The target is a bacterial N-acetyltransferase, or possibly one domain of it, and the binder is a nanobody.

Target sequence: MGKIIDNTIARRFEMDLEGQIVFANYRIDQNILFINYVESPPELRGTGAAGKLMEGIMGIAKERSYKVVPICSYAVSWIRRHEEYQSLLV

Starting nanobody: EVQLVESGGGLVQAGGSLRLSCAASGSTSSFVVIGWYRQAPGKQRVVVASILRAGLIFYSNSVKGRFTISRDNAKNTVYLQMNSLKPEDTAVYYCWLLTKTAEQYWGQGTQVTVSS

Predicted complex (target, then binder):
Amino acid sequence: MGKIIDNTIARRFEMDLEGQIVFANYRIDQNILFINYVESPPELRGTGAAGKLMEGIMGIAKERSYKVVPICSYAVSWIRRHEEYQSLLV
Amino acid sequence: EVQLVESGGGLVQAGGSLRLSCAASGSTSSFVVIGWYRQAPGKQRVVVASILRAGLIFYSNSVKGRFTISRDNAKNTVYLQMNSLKPEDTAVYYCWLLTKTAEQYWGQGTQVTVSS
């Protein structure tokens, strides 16, 4: 299973799945993690890759004591469906 | 810039109810979260409830089930309905707004006092 790499220079979390990269652009300010957009290549459509990335990101936010603000519609919808992570919202 | 104006605080007996209002004005198109913090005497300011622009809602564990946050988009106003009030809810309640560029705006605060 792919691990999440925190590419701090590009400001994105990345997951490599079978040579394809799913990623989420972010901004961190004052311990608030803004998830600006999530991008999944067409080859990973239907595989759950973006959802796996989101779950990993929420785990990182918990570990690092970030509060989370979902900006893009995918991140909002994902968090709406996963009530167990809503305690991390600001 | 954003301006927040609170109203609705006061003195109430335990078990009673209050409704706080926060009217937001100015450049609100960039907001991503609006909500309520409270600060009890001698304590840190802590989150009570918040609502995201997209409608996701957060409640602290101490108020869940007793308080309800809601928003009237047409009036640019956020409400906090506080039911079953307890003396430990006594605090200054602050309206709070966060923008997508991480700017924070605070109201002046409104006192809520719950007597036993």
């Amino acid at each position: 299973m792919g691990k999440i790499i925190d590419n701090t220079i590009a400001r994105r979390f990345e997951m490599d799945l079978e040579g394809q990269i799913v990623f989420a652009n972010y901004r961190i300010d004052q311990n608030i993690l803004f998830i600006n957009y999530v991008e999944s290549p067409p080859e990973l459509r239907g595989t759950g890759a973006a959802g796996k990335l989101m779950e990993g990101i929420m785990g990182i936010a918990k570990e690092r004591s970030y509060k989370v603000v979902p900006i893009c519609s995918y991140a909002v919808s994902w968090i709406r469906r996963h009530e167990e992570y809503q305690s991390l919202l600001v | 810039e954003v301006q927040l104006v609170e109203s609705g605080g006061g003195l109430v007996q335990a078990g009673g109810s209050l409704r706080l209002s926060c009217a937001a004005s100015g450049s609100t198109s960039s907001f991503v979260v609006i909500g309520w913090y409270r600060q009890a005497p001698g304590k840190q300011r802590v989150v009570v409830a918040s609502i995201l622009r997209a409608g996701l809602i957060f409640y602290s564990n101490s108020v869940k089930g007793r308080f309800t946050i809601s928003r009237d988009n047409a009036k640019n106003t956020v409400y906090l309905q506080m039911n079953s009030l307890k003396p430990e809810d006594t605090a200054v309640y602050y309206c709070w707004l966060l923008t997508k560029t991480a700017e924070q705006y605070w109201g002046q605060g409104t006192q809520v006092t719950v007597s036993s």

The target's site combines strand residues (including Ile32, Phe34, Val69 and Pro70), helix residues (including Val76, Arg80 and Gln86) and loop residues (including Ile71, Leu89 and Val90). Numbering is sequential along each chain, not an antibody scheme. All structures and outcomes here are computed rather than measured. Each step makes one swap in the running best nanobody and is judged against it.

Step 1. The aim is to at least equal the running best. Does Thr101 to Gly, in CDR3, clear that bar?

Prediction: It roughly matches it. Threonine only grazes the target's Arg27, as does glycine, so the side chain seems to contribute little. The starting design stays.

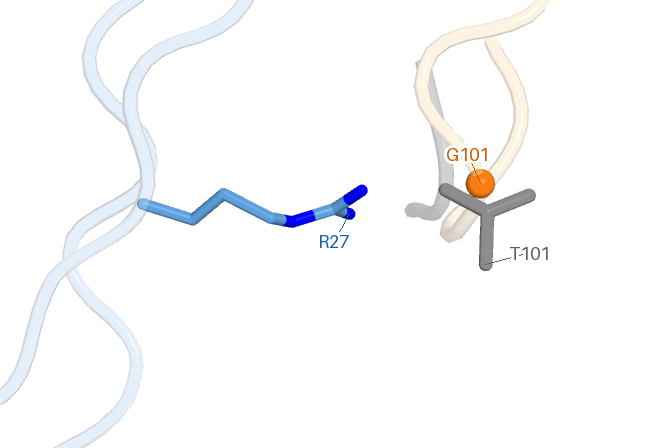
Thr101 to Gly near the target's Arg27, with the old side chain gray, the new one orange and target residues blue. Each close-up shows one of several predicted models, with close polar atoms joined by dashes; the description keeps to bonds found in a majority of the models.

Step 2. Does Leu52 to Phe, in CDR2, weaken binding?

Prediction: No, modelled binding strengthens. Leucine touches the target's Pro70, whereas phenylalanine also reaches Val69, Leu89 and Val90. The ring probably fills this nonpolar patch better, outweighing the contact lost between the binder's Leu56 and the target's Ile79. Phe52 is carried forward.

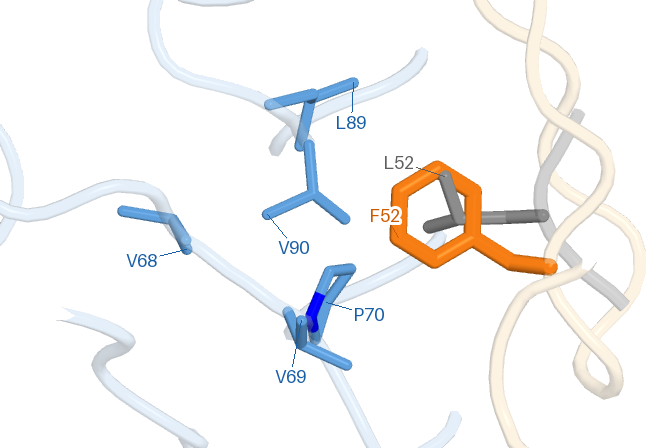
Leu52 to Phe beside the target's Val69, Pro70, Leu89 and Val90.

Step 3. A quick check on Trp96 to Ala, in CDR3: gain, loss or wash?

Prediction: Loss. Tryptophan rests against the target's Val90, while alanine makes no lasting contact, presumably because a methyl group cannot span the gap. Trp96 stays.

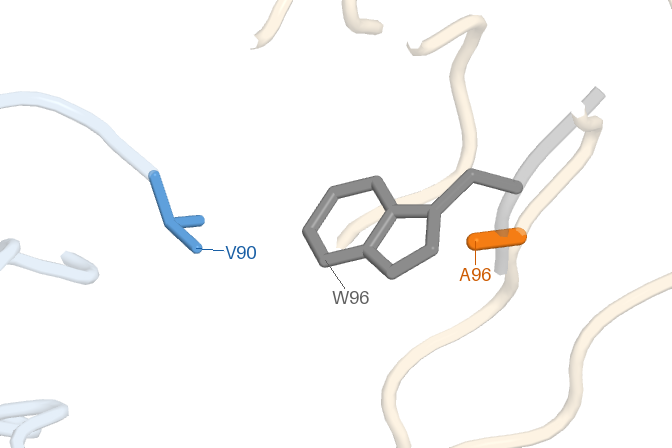
Trp96 to Ala beside the target's Val90.

Step 4. Is Arg53 to Pro, in CDR2, expected to enhance or reduce affinity?

Prediction: Expected to enhance it. Arginine has no stable partner, but proline meets the target's Ile71. The binder's Ala54 makes a backbone hydrogen bond to the target's Arg80, and its Leu56 shifts from the target's Leu89 to Val76. Proline restricts the backbone and may hold the loop in a favorable shape. It joins the running best.

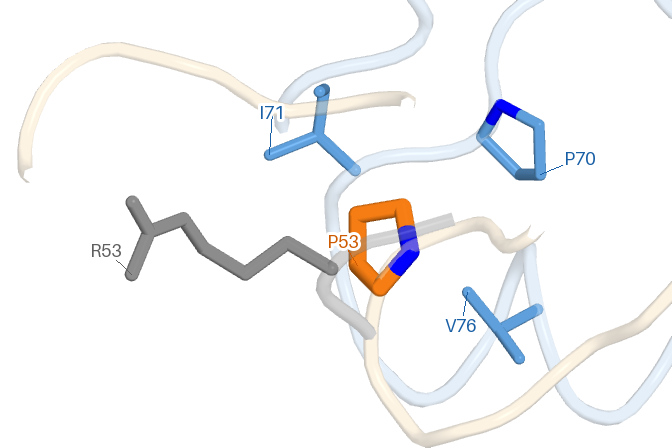
Arg53 to Pro near the target's Pro70, Ile71 and Val76.

Step 5. Is Pro53 to Ile predicted to strengthen or weaken binding?

Prediction: Predicted to weaken it. Contact with the target's Ile71 disappears, and the binder's Leu56 slips back from the target's Val76 to Leu89. New backbone hydrogen bonds from the binder's Lys100 and Thr101 to the target's Arg27 do not compensate. Isoleucine is nonpolar too, so proline's shape is the likelier asset, and Pro53 stays.

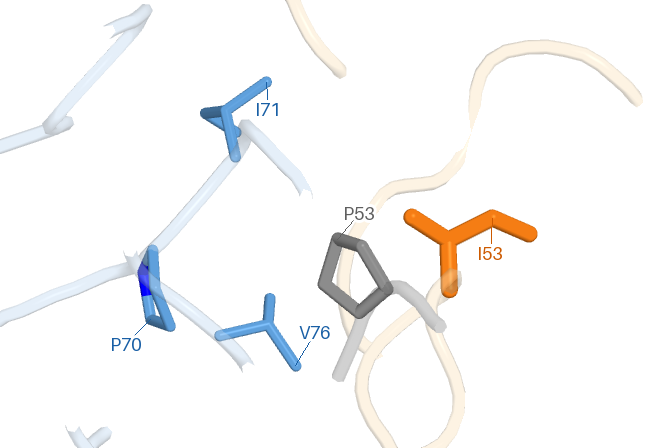
Pro53 to Ile near the target's Pro70, Ile71 and Val76.

Step 6. Would Val32 to Gly, in CDR1, count as affinity maturation?

Prediction: No, computed affinity erodes sharply. Valine lies against the target's Ile71, and glycine has no side chain to offer it. The added flexibility may also loosen the loop. Val32 is retained.

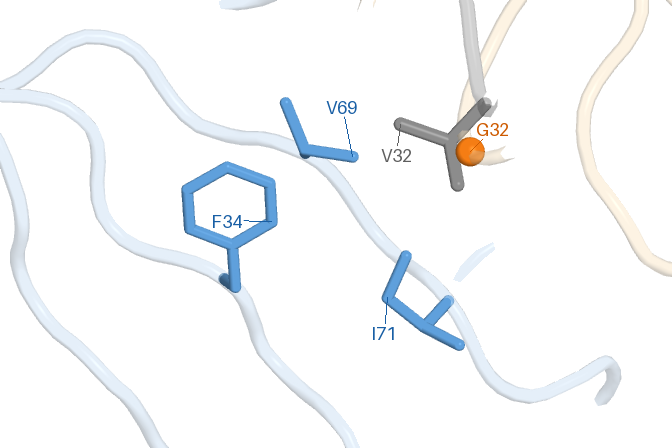
Val32 to Gly near the target's Phe34, Val69 and Ile71.

Step 7. Does Ala102 to Leu, in CDR3, at least equal the running best?

Prediction: No, it falls short. Alanine sits against the target's Asp29 and Phe34. Leucine keeps Phe34 but trades Asp29 for Arg27, and the binder's Leu98 loses the target's Ile32. The extra bulk may nudge CDR3 out of place, so Ala102 remains.

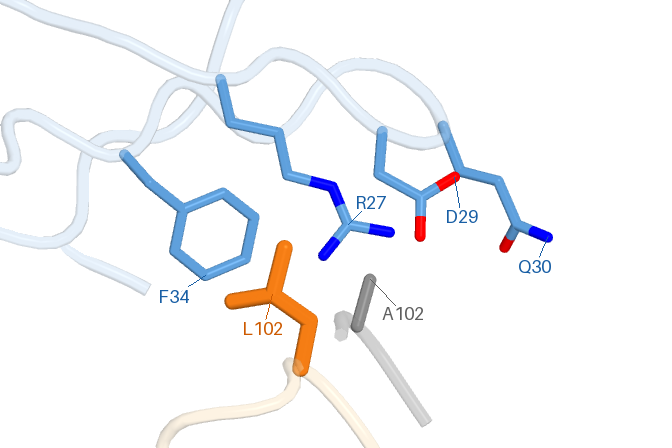
Ala102 to Leu among the target's Arg27, Asp29, Gln30 and Phe34.

Step 8. Does Leu98 to Tyr, in CDR3, weaken binding?

Prediction: Yes, modelled binding drops steeply. Both side chains touch the target's Ile32 and Phe34, but the binder's Val32 now loses the target's Ile71. A long, rigid ring with a polar tip may fit poorly here and disturb its neighbors. Leu98 stays.

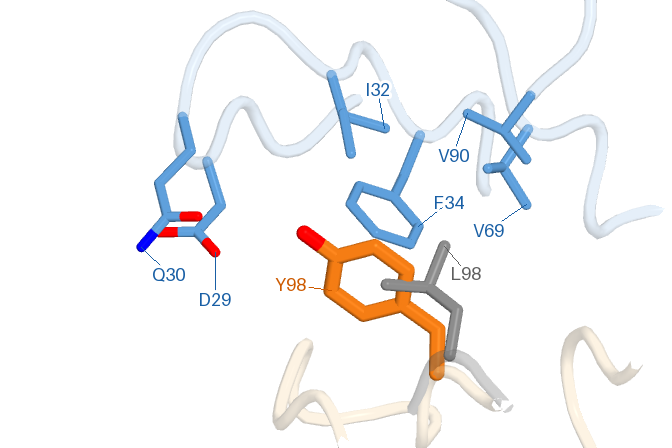
Leu98 to Tyr near the target's Ile32, Phe34, Val69 and Val90.

Step 9. Phe52 to Met: gain, loss or wash?

Prediction: Wash. Methionine keeps the target's Leu89 and Val90 but gives up Val69 and Pro70. Meanwhile the binder's Leu56 picks up the target's Pro70 and Leu89, so the two flexible, nonpolar side chains may share the ring's job. The running best keeps Phe52.

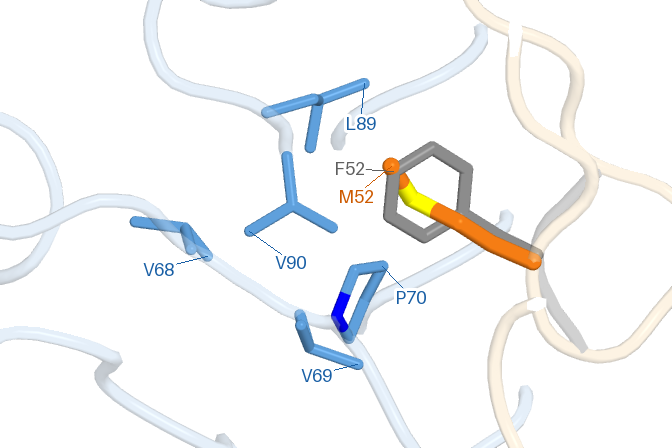
Phe52 to Met beside the target's Val69, Pro70, Leu89 and Val90.

Step 10. Should Ala54 to Leu, in CDR2, enhance or reduce affinity?

Prediction: It is expected to enhance it. Leucine preserves alanine's contact with the target's Val76 and the backbone hydrogen bond to Arg80, and extends to Ser73. The longer side chain probably buries more of this helix. Leu54 is carried forward.

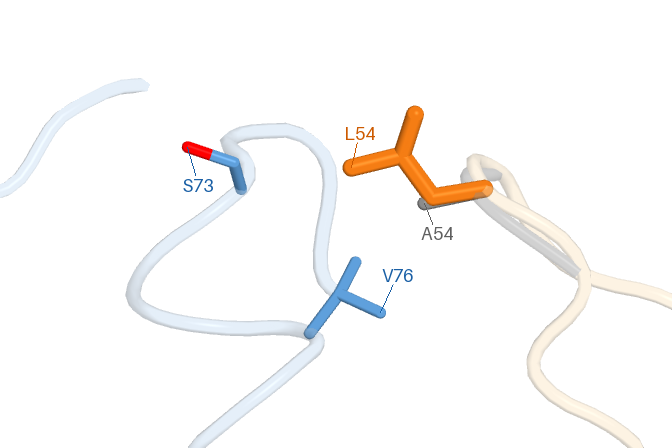
Ala54 to Leu beside the target's Ser73 and Val76.

Step 11. Is Phe52 to Glu predicted to strengthen or weaken binding?

Prediction: Predicted to weaken it greatly. The variant yields no reliable bound arrangement, so its contacts cannot be read. Phenylalanine lies among the target's Val69, Pro70, Leu89 and Val90, where burying a negative charge would probably be costly. Phe52 stays.

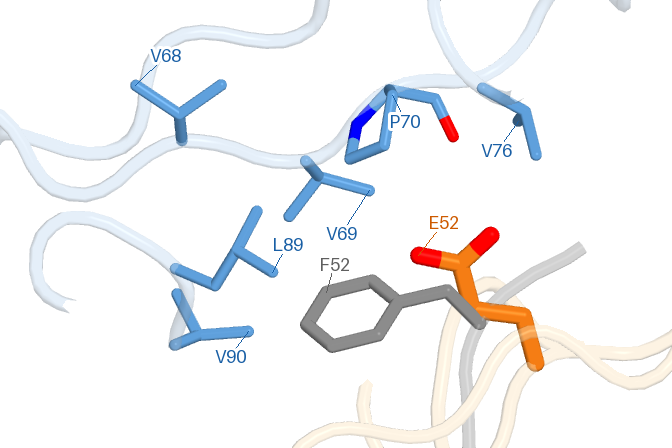
Phe52 to Glu, laid onto the earlier design's pose, near the target's Val69, Pro70, Leu89 and Val90.

Step 12. Would Phe58 to Thr, in CDR2, be an affinity-maturing change?

Prediction: Yes, computed affinity improves. Phenylalanine touches the target's Gln86, Ser87 and Leu89, while threonine keeps only Gln86. The contacts do not explain the gain, though a small polar residue may suit this partly polar spot. Thr58 enters the running best.

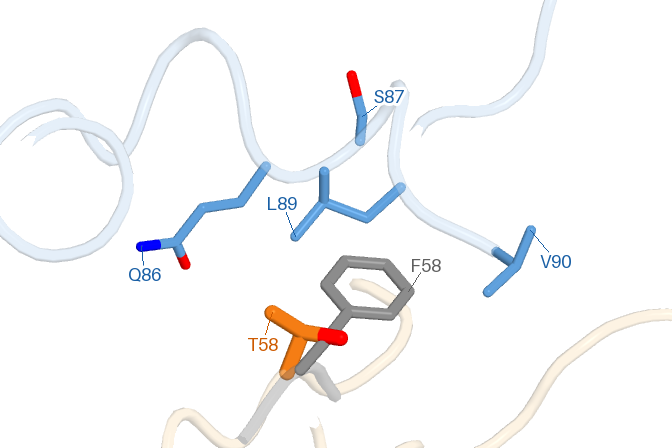
Phe58 to Thr near the target's Gln86, Ser87 and Leu89.

Step 13. Is the Phe52 to Arg variant at least as good as the running best?

Prediction: No, it falls far short. Arginine touches the target's Leu89 and hydrogen-bonds to the backbone of Val90, but abandons Val69 and Pro70. The binder's Ser50 loses its own hydrogen bond to that backbone, its Val33 loses the target's Val90, and its Leu98 loses the target's Phe34. New nonpolar contacts elsewhere do not make up for this. Positive charge seems as unwelcome as negative, and Phe52 remains.

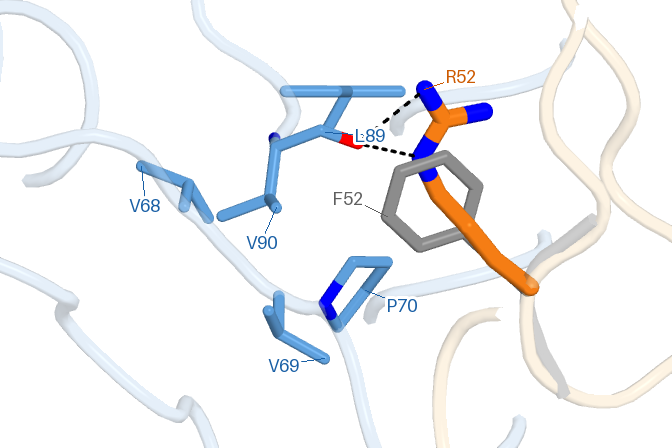
Phe52 to Arg beside the target's Val69, Pro70, Leu89 and Val90.

Step 14. Does Phe52 to Trp weaken binding?

Prediction: Yes, severely, in the model. Tryptophan reaches the same target residues as phenylalanine, but the binder's Val33 loses the target's Val69 and Val90, and its Ser50 loses the hydrogen bond to that Val90. The larger ring probably pries these neighbors off the target. Phe52 is kept.

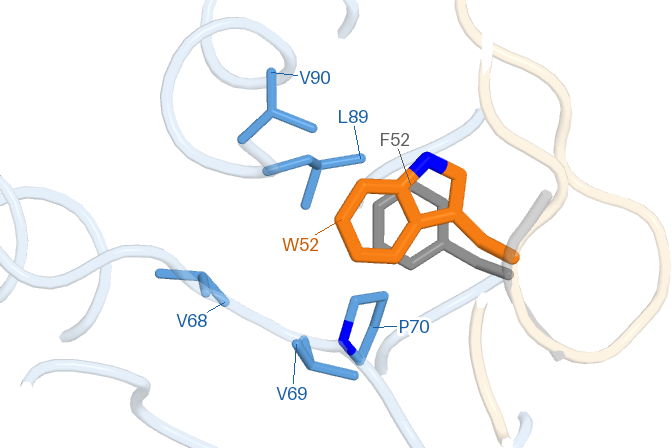
Phe52 to Trp beside the target's Val69, Pro70, Leu89 and Val90.

Step 15. Is Leu98 to His a gain, a loss or a wash?

Prediction: A large loss. Histidine still touches the target's Ile32 and Phe34, and a hydrogen bond to the target's Gln30 passes from the binder's Ala102 backbone to its Gln104. These changes hardly explain the drop, but a polar ring is plausibly a poor partner for a greasy surface. Leu98 stays.

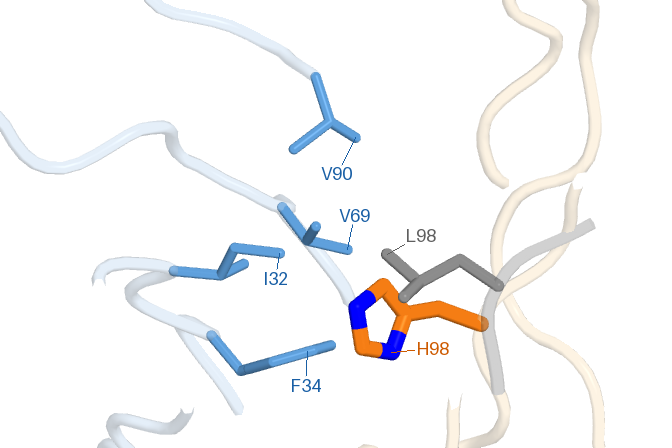
Leu98 to His near the target's Ile32, Phe34, Val69 and Val90.

Step 16. Is Phe52 to Leu expected to enhance or reduce affinity?

Prediction: Expected to reduce it. Of the ring's partners on the target, leucine keeps only Val90. The binder's Leu56 and Thr58 pick up the target's Leu89, and Thr58 leaves the target's Gln86. Leucine seems to lack the reach of phenylalanine or methionine, in agreement with step 2. Phe52 stays.

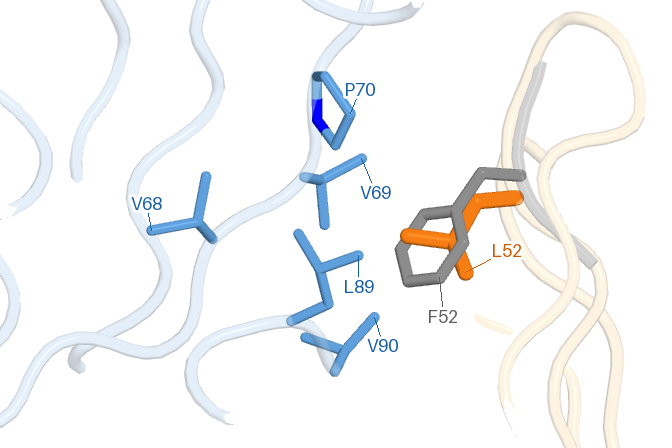
Phe52 to Leu beside the target's Val69, Pro70, Leu89 and Val90.

Step 17. Is Leu98 to Asp predicted to strengthen or weaken binding?

Prediction: Predicted to weaken it greatly, with no trustworthy placement on the target. Leucine covers the target's Ile32 and Phe34, where a short, charged side chain would probably shed water and get little in return. Leu98 remains.

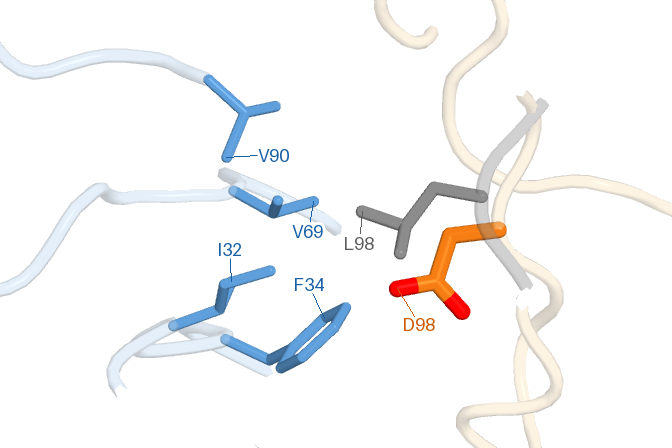
Leu98 to Asp near the target's Ile32, Phe34, Val69 and Val90.

The overall best is the design from step 12, carrying Leu52 to Phe, Arg53 to Pro, Ala54 to Leu and Phe58 to Thr, all in CDR2. It is predicted to bind far better than the start, through a confidently modelled interface.

Final nanobody: EVQLVESGGGLVQAGGSLRLSCAASGSTSSFVVIGWYRQAPGKQRVVVASIFPLGLITYSNSVKGRFTISRDNAKNTVYLQMNSLKPEDTAVYYCWLLTKTAEQYWGQGTQVTVSS

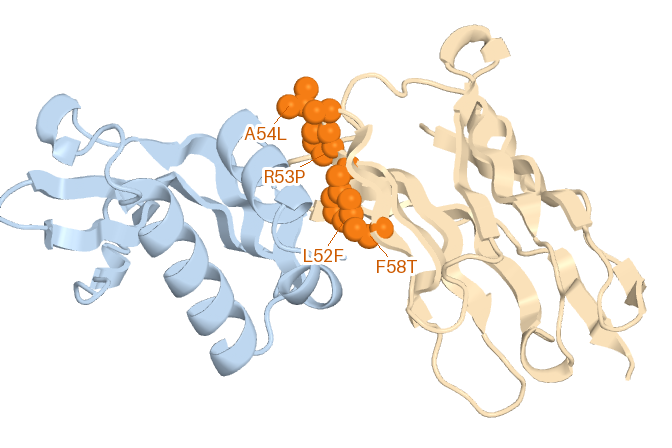
The final complex, with the target pale blue, the binder pale orange and the side chains that differ from the start as orange spheres.

For this target, the predictions favor nonpolar side chains of well-matched size. Binder position 52 does best with phenylalanine or methionine against the target's patch around Leu89 and Val90. Leucine appears too short, tryptophan too large, and either charge is heavily penalized. The rest of CDR2 favors proline at 53 against the target's Ile71, leucine at 54 along its helix at Ser73 and Val76, and threonine over phenylalanine at 58 beside its Gln86.

Outside CDR2, the predictions favor keeping the binder's Val32 on the target's Ile71, its Trp96 on Val90, and its Leu98 on Ile32 and Phe34. Position 102 prefers alanine to leucine, while 101 tolerates glycine. Avoid stripping the side chains at 32 and 96, placing polar rings or aspartate at 98, or making swaps that pull the binder's Val33 and Ser50 away from the target's Val90.